# Antibody replacements against the bacterial UPF0235 protein COU22_03265

Target sequence: MSIDKKIKVKVIPRSSFSHIEEDLEGNLRVKLKSAPVKGQANQALIEMLAKYYKVSKTQIRIIQGLSSRNKIIKINKTP

Starting Fv, with heavy (HC) and light (LC) chains each numbered sequentially: VH: QVQLVQSGAEVKKPGASVKVSCKAFGYTDDYGYIHWVRQAPGQGLEWVGWIDIAYGWINYAQKFQGRVTMTRDTSISTAYMELSRLRSDDTAVYYCARDDQLLRKLEIWGQGTMVTVSS VL: DIQMTQSPSSVSASVGDRVTIACRASESISDYLNWYQQRPGKAPQLLIYAASYLESGVPSRFSGSGSGTDFTLTINSLQPEDFATYYCQQGRYLRLTFGGGTKLEIK

A model of the two together, with the target as the first chain:
Amino acid sequence: MSIDKKIKVKVIPRSSFSHIEEDLEGNLRVKLKSAPVKGQANQALIEMLAKYYKVSKTQIRIIQGLSSRNKIIKINKTP
Amino acid sequence: QVQLVQSGAEVKKPGASVKVSCKAFGYTDDYGYIHWVRQAPGQGLEWVGWIDIAYGWINYAQKFQGRVTMTRDTSISTAYMELSRLRSDDTAVYYCARDDQLLRKLEIWGQGTMVTVSS
Amino acid sequence: DIQMTQSPSSVSASVGDRVTIACRASESISDYLNWYQQRPGKAPQLLIYAASYLESGVPSRFSGSGSGTDFTLTINSLQPEDFATYYCQQGRYLRLTFGGGTKLEIK
Repeated sequence: MSIDKKIKVKVIPRSSFSHIEEDLEGNLRVKLKSAPVKGQANQALIEMLAKYYKVSKTQIRIIQGLSSRNKIIKINKTP
Repeated sequence: QVQLVQSGAEVKKPGASVKVSCKAFGYTDDYGYIHWVRQAPGQGLEWVGWIDIAYGWINYAQKFQGRVTMTRDTSISTAYMELSRLRSDDTAVYYCARDDQLLRKLEIWGQGTMVTVSS
Repeated sequence: DIQMTQSPSSVSASVGDRVTIACRASESISDYLNWYQQRPGKAPQLLIYAASYLESGVPSRFSGSGSGTDFTLTINSLQPEDFATYYCQQGRYLRLTFGGGTKLEIK
């Protein structure tokens, strides 16, 4: 049996530094250095989230907003 | 391997301040939250607040606003909680604990620091 | 902040008994509910997370259930080492809140 957590993420590309800010509800604002090039920004996001939540990249999926700055992320964790 | 070790017991007079330290061992993470939780003798657990390790952001329970200050020194992997204008009802064991960030479970606890406030 | 209400505040039971402890949240917290066991003189220890998952090393006689606002912790076939105080804690929001605790005593 696995745990699925959905998180709202707003991506701010072309930032001068990488940064994760979490609100009180657990939703994120993520600043990325990378330009919003197809696939590269999403890959950078997944790498940052994997490090932040201490999970593997394969446990993270963008389930909504693949081409949008406003995304819904699903994290699957097997106990 | 991962543990939190707190500073020793303190005895204080009313009106004084106390600063408790919480040193992390075995951590290599860039992110995380240290929570402070207290427990008065014979009483339940009371959340005091948290500090974000990466950026130093804080959030305090309303009851402690204006009296508590949380800081951290990342160079020595240590978080601090300072409580000012102490009263006898601040007598408690003060714990630091680390959450897992995903489920907000407090999986690692310090051993606790007894703070006694008496005249 | 979310209020967490535990009941009963204490329970007397014998070794071998089945014990159920209730925890209620003032608003839905989905299944973000954690349980802790605290033995006298010790720091609390995580017992159950996400309402129903056992922390590593926790005996299978412990189980958790519920979602939304109503949660239970069940101990089947109570053992001498289970006489402790139990706390629920909501993990929906970063501002944590705990239940008032349930002290489990030997009858």

All structures, and every verdict on whether a replacement strengthens, weakens or maintains binding, are computed rather than measured.

## HC Arg98Trp, LC Tyr32Phe

HC Arg98Trp with LC Tyr32Phe is predicted to bind far worse than the starting design. Tryptophan removes a positive charge near target Lys54, which looks helpful, while phenylalanine drops the hydroxyl from a ring resting against target Lys5. The candidate cannot be placed reliably, so the loss goes unexplained.

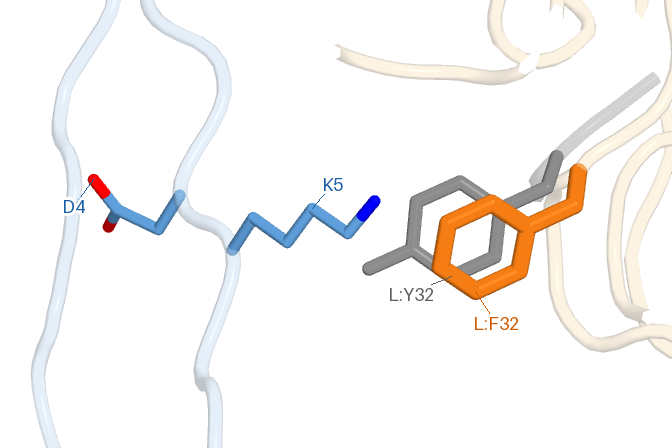
LC Tyr32Phe overlaid on the earlier pose near target Asp4 and Lys5 (old side chain gray, new orange, target blue). The close-ups each come from a single predicted structure, whose polar contacts are dashed; only those that persist from model to model count as bonds in the text.

## HC Tyr55Phe, Leu102Ile, Leu103Phe

Together, HC Tyr55Phe, Leu102Ile and Leu103Phe are expected to reduce affinity. Originally, HC Tyr55 meets target His19, HC Leu103 meets target Ile3, and HC Leu102 nestles among target Lys5, Tyr53, Ile75 and Lys77. The replacements are all hydrophobic, so shape may matter, but their contacts are uncertain.

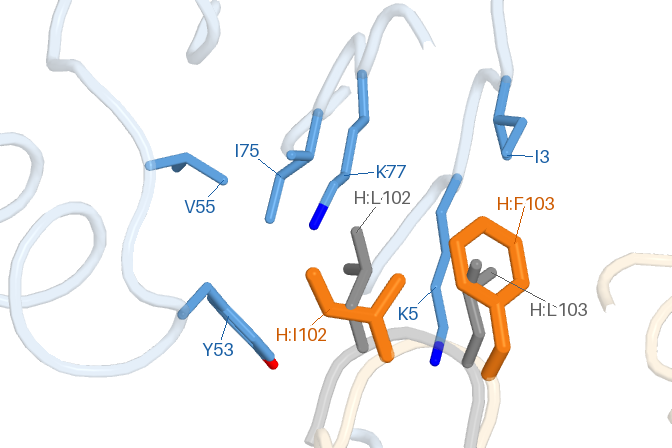
HC Leu102Ile and Leu103Phe on the earlier pose, near target Ile3, Tyr53 and Ile75.

## HC Asp99Gln, Arg104Gln

The HC Asp99Gln and Arg104Gln candidate is inferior by the score. HC Asp99 has no stable target contact, but HC Arg104 forms a salt bridge with target Glu22. Neutral glutamine cannot preserve that pairing, a plausible cost, though no dependable structure confirms it.

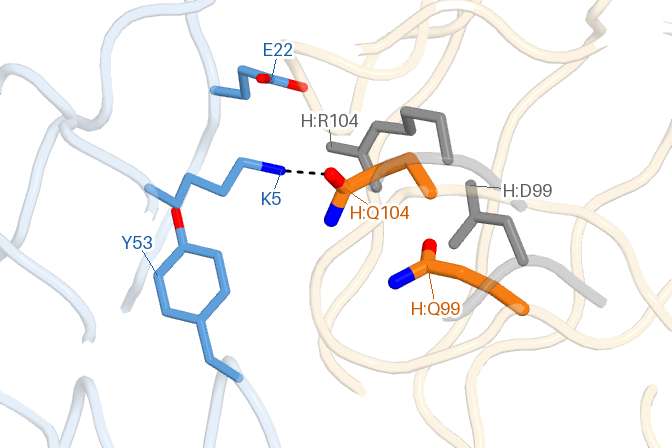
HC Arg104Gln and Asp99Gln with target Lys5, Glu22 and Tyr53.

## HC Asp99Ser, Leu102Ile

Predicted binding worsens with HC Asp99Ser and Leu102Ile. Isoleucine branches nearer the backbone than leucine and may fit poorly against target Tyr53 and Ile75. The pose is unresolved, however, and either replacement could be responsible.

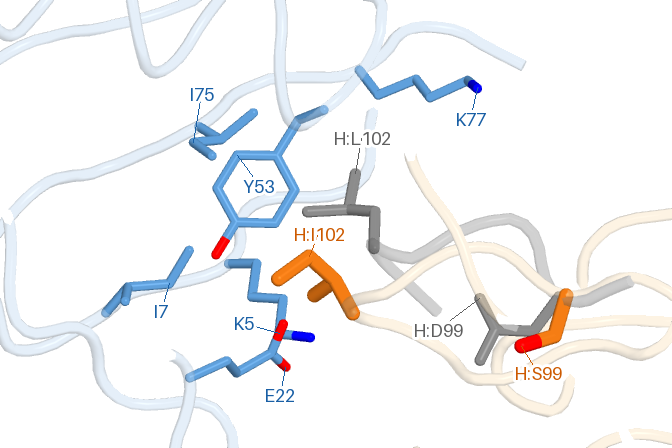
HC Leu102Ile and Asp99Ser on the earlier pose, with target Lys5, Tyr53 and Ile75.

## HC Arg104Lys, LC Tyr32Asp

HC Arg104Lys and LC Tyr32Asp are expected to enhance affinity greatly, and this candidate becomes the running best. Lysine keeps the salt bridge to target Glu22, while aspartate forms a new one with target Lys5, where tyrosine only packed. The added charge pair probably outweighs a lost backbone hydrogen bond from HC Leu102 to that lysine, although neither replacement is tested alone.

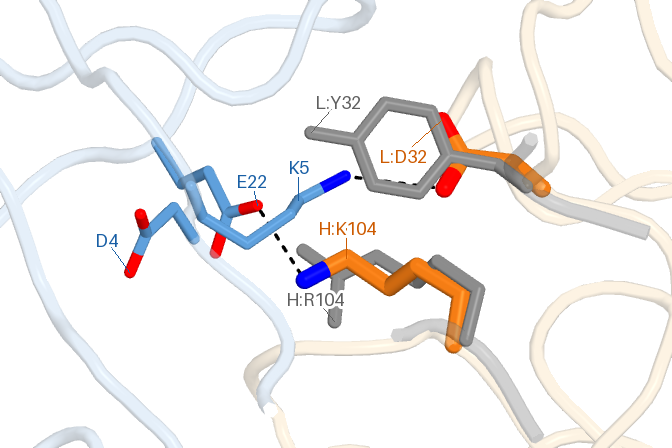
LC Tyr32Asp and HC Arg104Lys with target Asp4, Lys5 and Glu22.

## HC Arg98Ala, LC Leu94Phe

HC Arg98Ala plus LC Leu94Phe scores far below the running best. Alanine makes no lasting contact. LC residue 94 gives up its packing and backbone hydrogen bond with target Leu24, lying instead against target Glu21, Glu22, Leu28 and Tyr52. The antibody shifts, perhaps to accommodate the ring, and HC Asp29 loses its salt bridge to target Lys54.

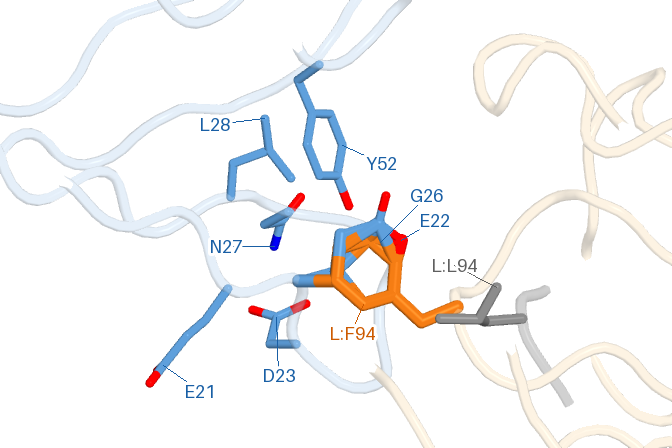
LC Leu94Phe with target Glu21, Glu22, Leu28 and Tyr52.

## HC Arg98Glu, Gln101Glu

With HC Arg98Glu and Gln101Glu, expected affinity falls sharply. HC Arg98 lies near target Lys54, and HC Gln101 hydrogen-bonds to the backbone of target Tyr52. Acids near a lysine seem attractive, but glutamate lacks glutamine's hydrogen-bond donor. Without a trustworthy pose, the cause stays open.

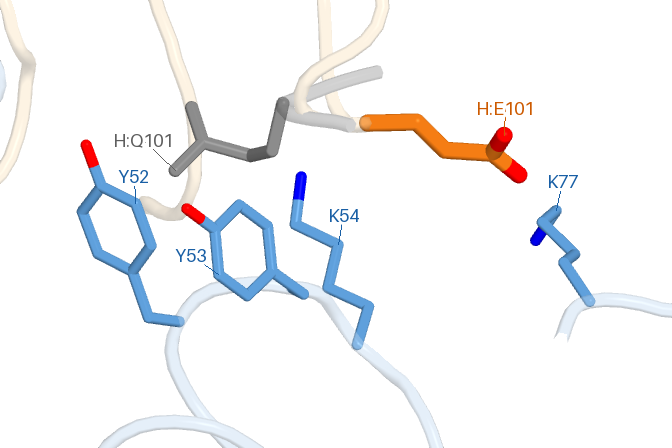
HC Gln101Glu on the earlier pose, near target Tyr52, Tyr53 and Lys54.

## HC Asn59Leu, LC Asp32Ile, LC Leu94Ile

Combining HC Asn59Leu with LC Asp32Ile and Leu94Ile gives much worse predicted binding. HC residue 59 loses only a glancing contact, but LC residue 32 forfeits its salt bridge to target Lys5, and LC residue 94 leaves target Leu24 for Glu22. Losing both light-chain anchors is a likely explanation.

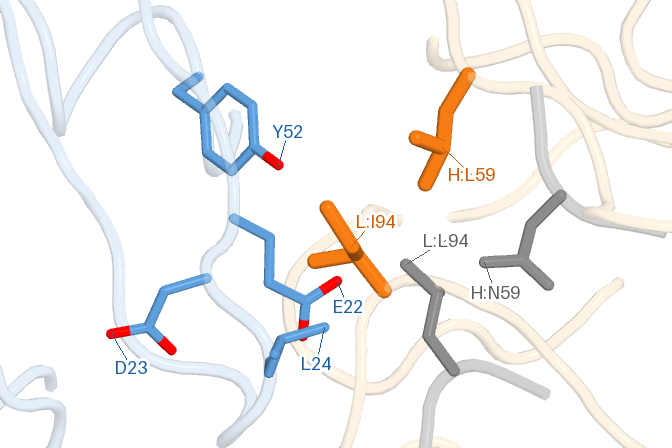
LC Leu94Ile and HC Asn59Leu with target Glu22 and Leu24.

## HC Trp57Thr, Lys105Ser

By the score, HC Trp57Thr with Lys105Ser is far inferior. HC Trp57 rests on target His19, whereas HC Lys105 has no consistent target partner. Small threonine may fail to replace the broad ring, but the new arrangement is too uncertain to tell.

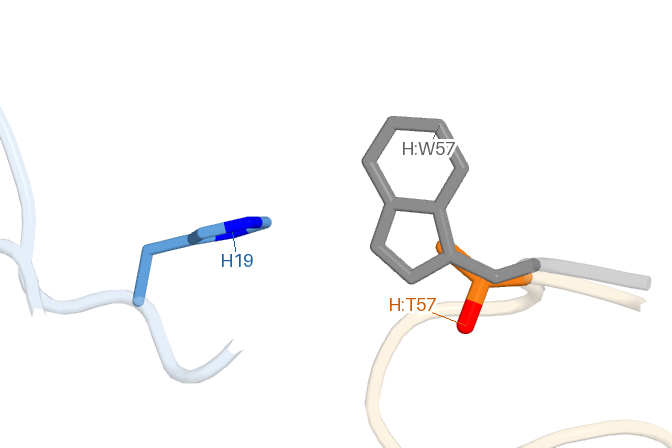
HC Trp57Thr on the earlier pose, beside target His19.

## HC Tyr33His, LC Leu94Ser

HC Tyr33His with LC Leu94Ser is predicted to bind better, and both join the running best. Histidine keeps a hydrogen bond to target Tyr52 but drops one to Glu22. Serine preserves the contacts with target Leu24 and adds hydrogen bonds to target Glu22 and the Gly26 backbone. A small polar side chain seems to suit this loop, though the credit cannot be divided.

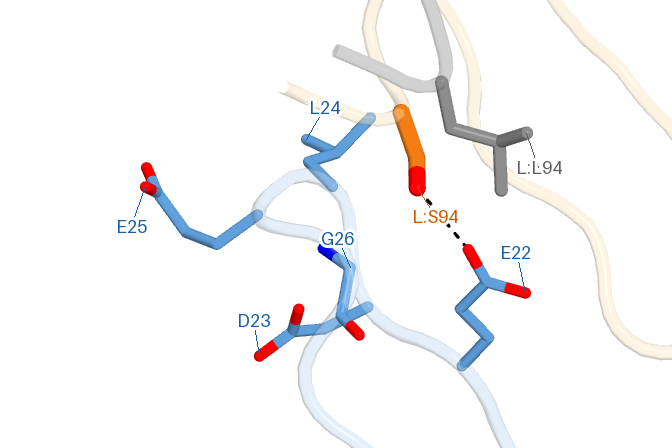
LC Leu94Ser with target Glu22 through Gly26.

## HC Gln101Ile, LC Tyr53Phe, LC Tyr93Thr

HC Gln101Ile with LC Tyr53Phe and Tyr93Thr leaves expected affinity about unchanged, so the running best stands. Isoleucine gives up a hydrogen bond but lies against target Tyr52 and Tyr53, possibly an even trade. Phenylalanine retains contact with target Met1, Ile3 and Pro79, as threonine does with target Glu25.

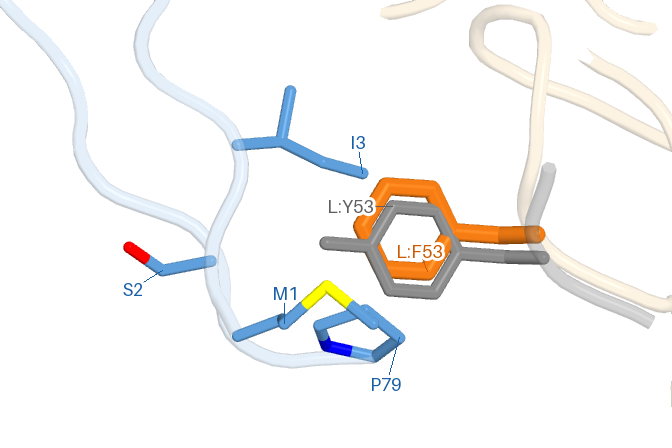
LC Tyr53Phe with target Met1, Ile3 and Pro79.

## HC Gly32Tyr, LC Tyr53Phe

The pairing of HC Gly32Tyr and LC Tyr53Phe scores about level and is not kept. The added tyrosine finds no steady hold on the target. Phenylalanine again covers target Met1, Ile3 and Pro79, suggesting that the hydroxyl there is dispensable.

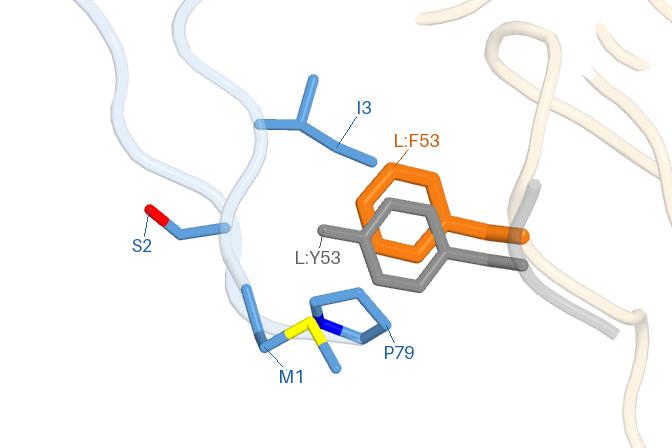
LC Tyr53Phe beside target Met1, Ser2, Ile3 and Pro79.

## HC Trp50Asn, HC Tyr55Leu, LC Asp32Trp

HC Trp50Asn and Tyr55Leu with LC Asp32Trp are expected to reduce affinity. Leucine still touches target His19 and Ile20, but asparagine loses the packing against target Glu22. The new tryptophan reaches target Lys5 without pairing its charge. Either loss could account for the decline.

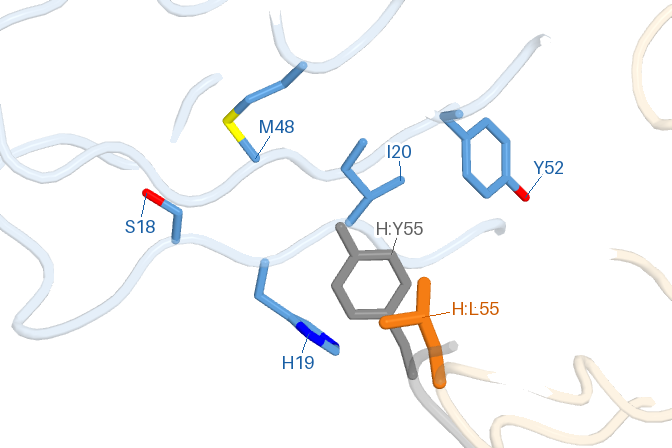
HC Tyr55Leu with target His19, Ile20 and Tyr52.

## HC Asp99Gly, HC Gln101Ile, LC Tyr53Phe

The candidate carrying HC Asp99Gly, HC Gln101Ile and LC Tyr53Phe is superior by the score and becomes the running best. Isoleucine again trades its hydrogen bond for a seat against target Tyr52 and Tyr53, and phenylalanine keeps its partners. These two were neutral alongside LC Tyr93Thr, which points to glycine without isolating it. Like the aspartate before it, glycine has no stable target contact, so any benefit is presumably indirect, perhaps through loop flexibility.

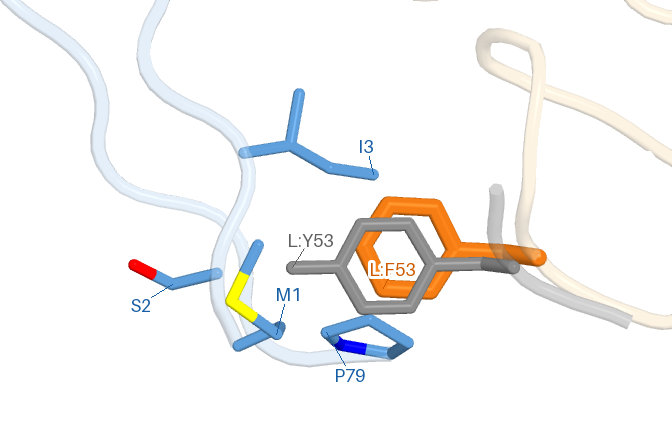
LC Tyr53Phe near target Met1, Ile3 and Pro79.

## HC Asp52Tyr, HC Trp57Tyr, LC Phe53Trp

Far worse binding is predicted for HC Asp52Tyr and Trp57Tyr with LC Phe53Trp. HC residue 52 loses its hydrogen bond to target Tyr52. HC Trp57 covers target Glu21 and Glu22 and bonds to the latter's backbone, whereas tyrosine merely grazes target Ile20 and Glu21. LC Trp53 adds contact with target Ser2, apparently too little to compensate.

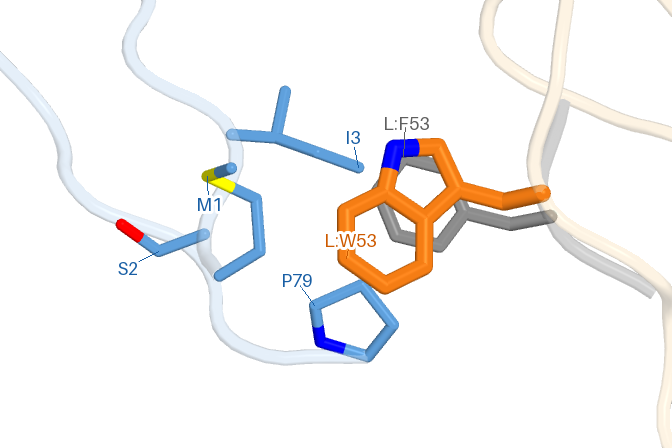
LC Phe53Trp with target Met1, Ser2, Ile3 and Pro79.

## The final design and what the target wants

The overall best carries HC Tyr33His, Asp99Gly, Gln101Ile and Arg104Lys, plus LC Tyr32Asp, Tyr53Phe and Leu94Ser. Its interface is modelled with confidence, and it is predicted to bind far better than the start.

Final sequence: VH: QVQLVQSGAEVKKPGASVKVSCKAFGYTDDYGHIHWVRQAPGQGLEWVGWIDIAYGWINYAQKFQGRVTMTRDTSISTAYMELSRLRSDDTAVYYCARGDILLKKLEIWGQGTMVTVSS VL: DIQMTQSPSSVSASVGDRVTIACRASESISDDLNWYQQRPGKAPQLLIYAASFLESGVPSRFSGSGSGTDFTLTINSLQPEDFATYYCQQGRYSRLTFGGGTKLEIK

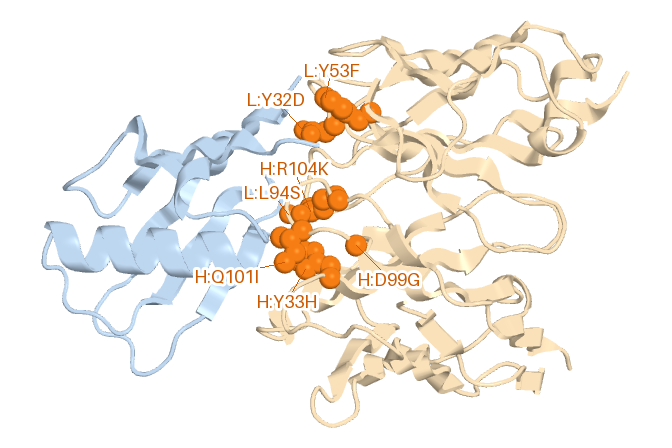
The final complex, with target pale blue, binder pale orange and replaced side chains as orange spheres.

The predictions favor complementary charges: aspartate at LC 32 for target Lys5, and lysine at HC 104 for target Glu22. They also favor a small hydrogen-bonding residue at LC 94, beside the target's Leu24 loop. Aliphatic side chains at HC 101 to 103 cover target Tyr52, Tyr53, Ile75 and Ile3, while either phenylalanine or tyrosine serves at LC 53. Tryptophans at HC 50 and 57, against target Glu22, and aspartate at HC 52, bonded to target Tyr52, appear worth keeping.

Although the evidence comes from combined replacements, the predictions argue against uncharged residues at LC 32 or HC 104, phenylalanine or isoleucine at LC 94, and isoleucine at HC 102. They also discourage replacing HC Arg98: despite its like charge near target Lys54, every candidate that removes it scores far worse.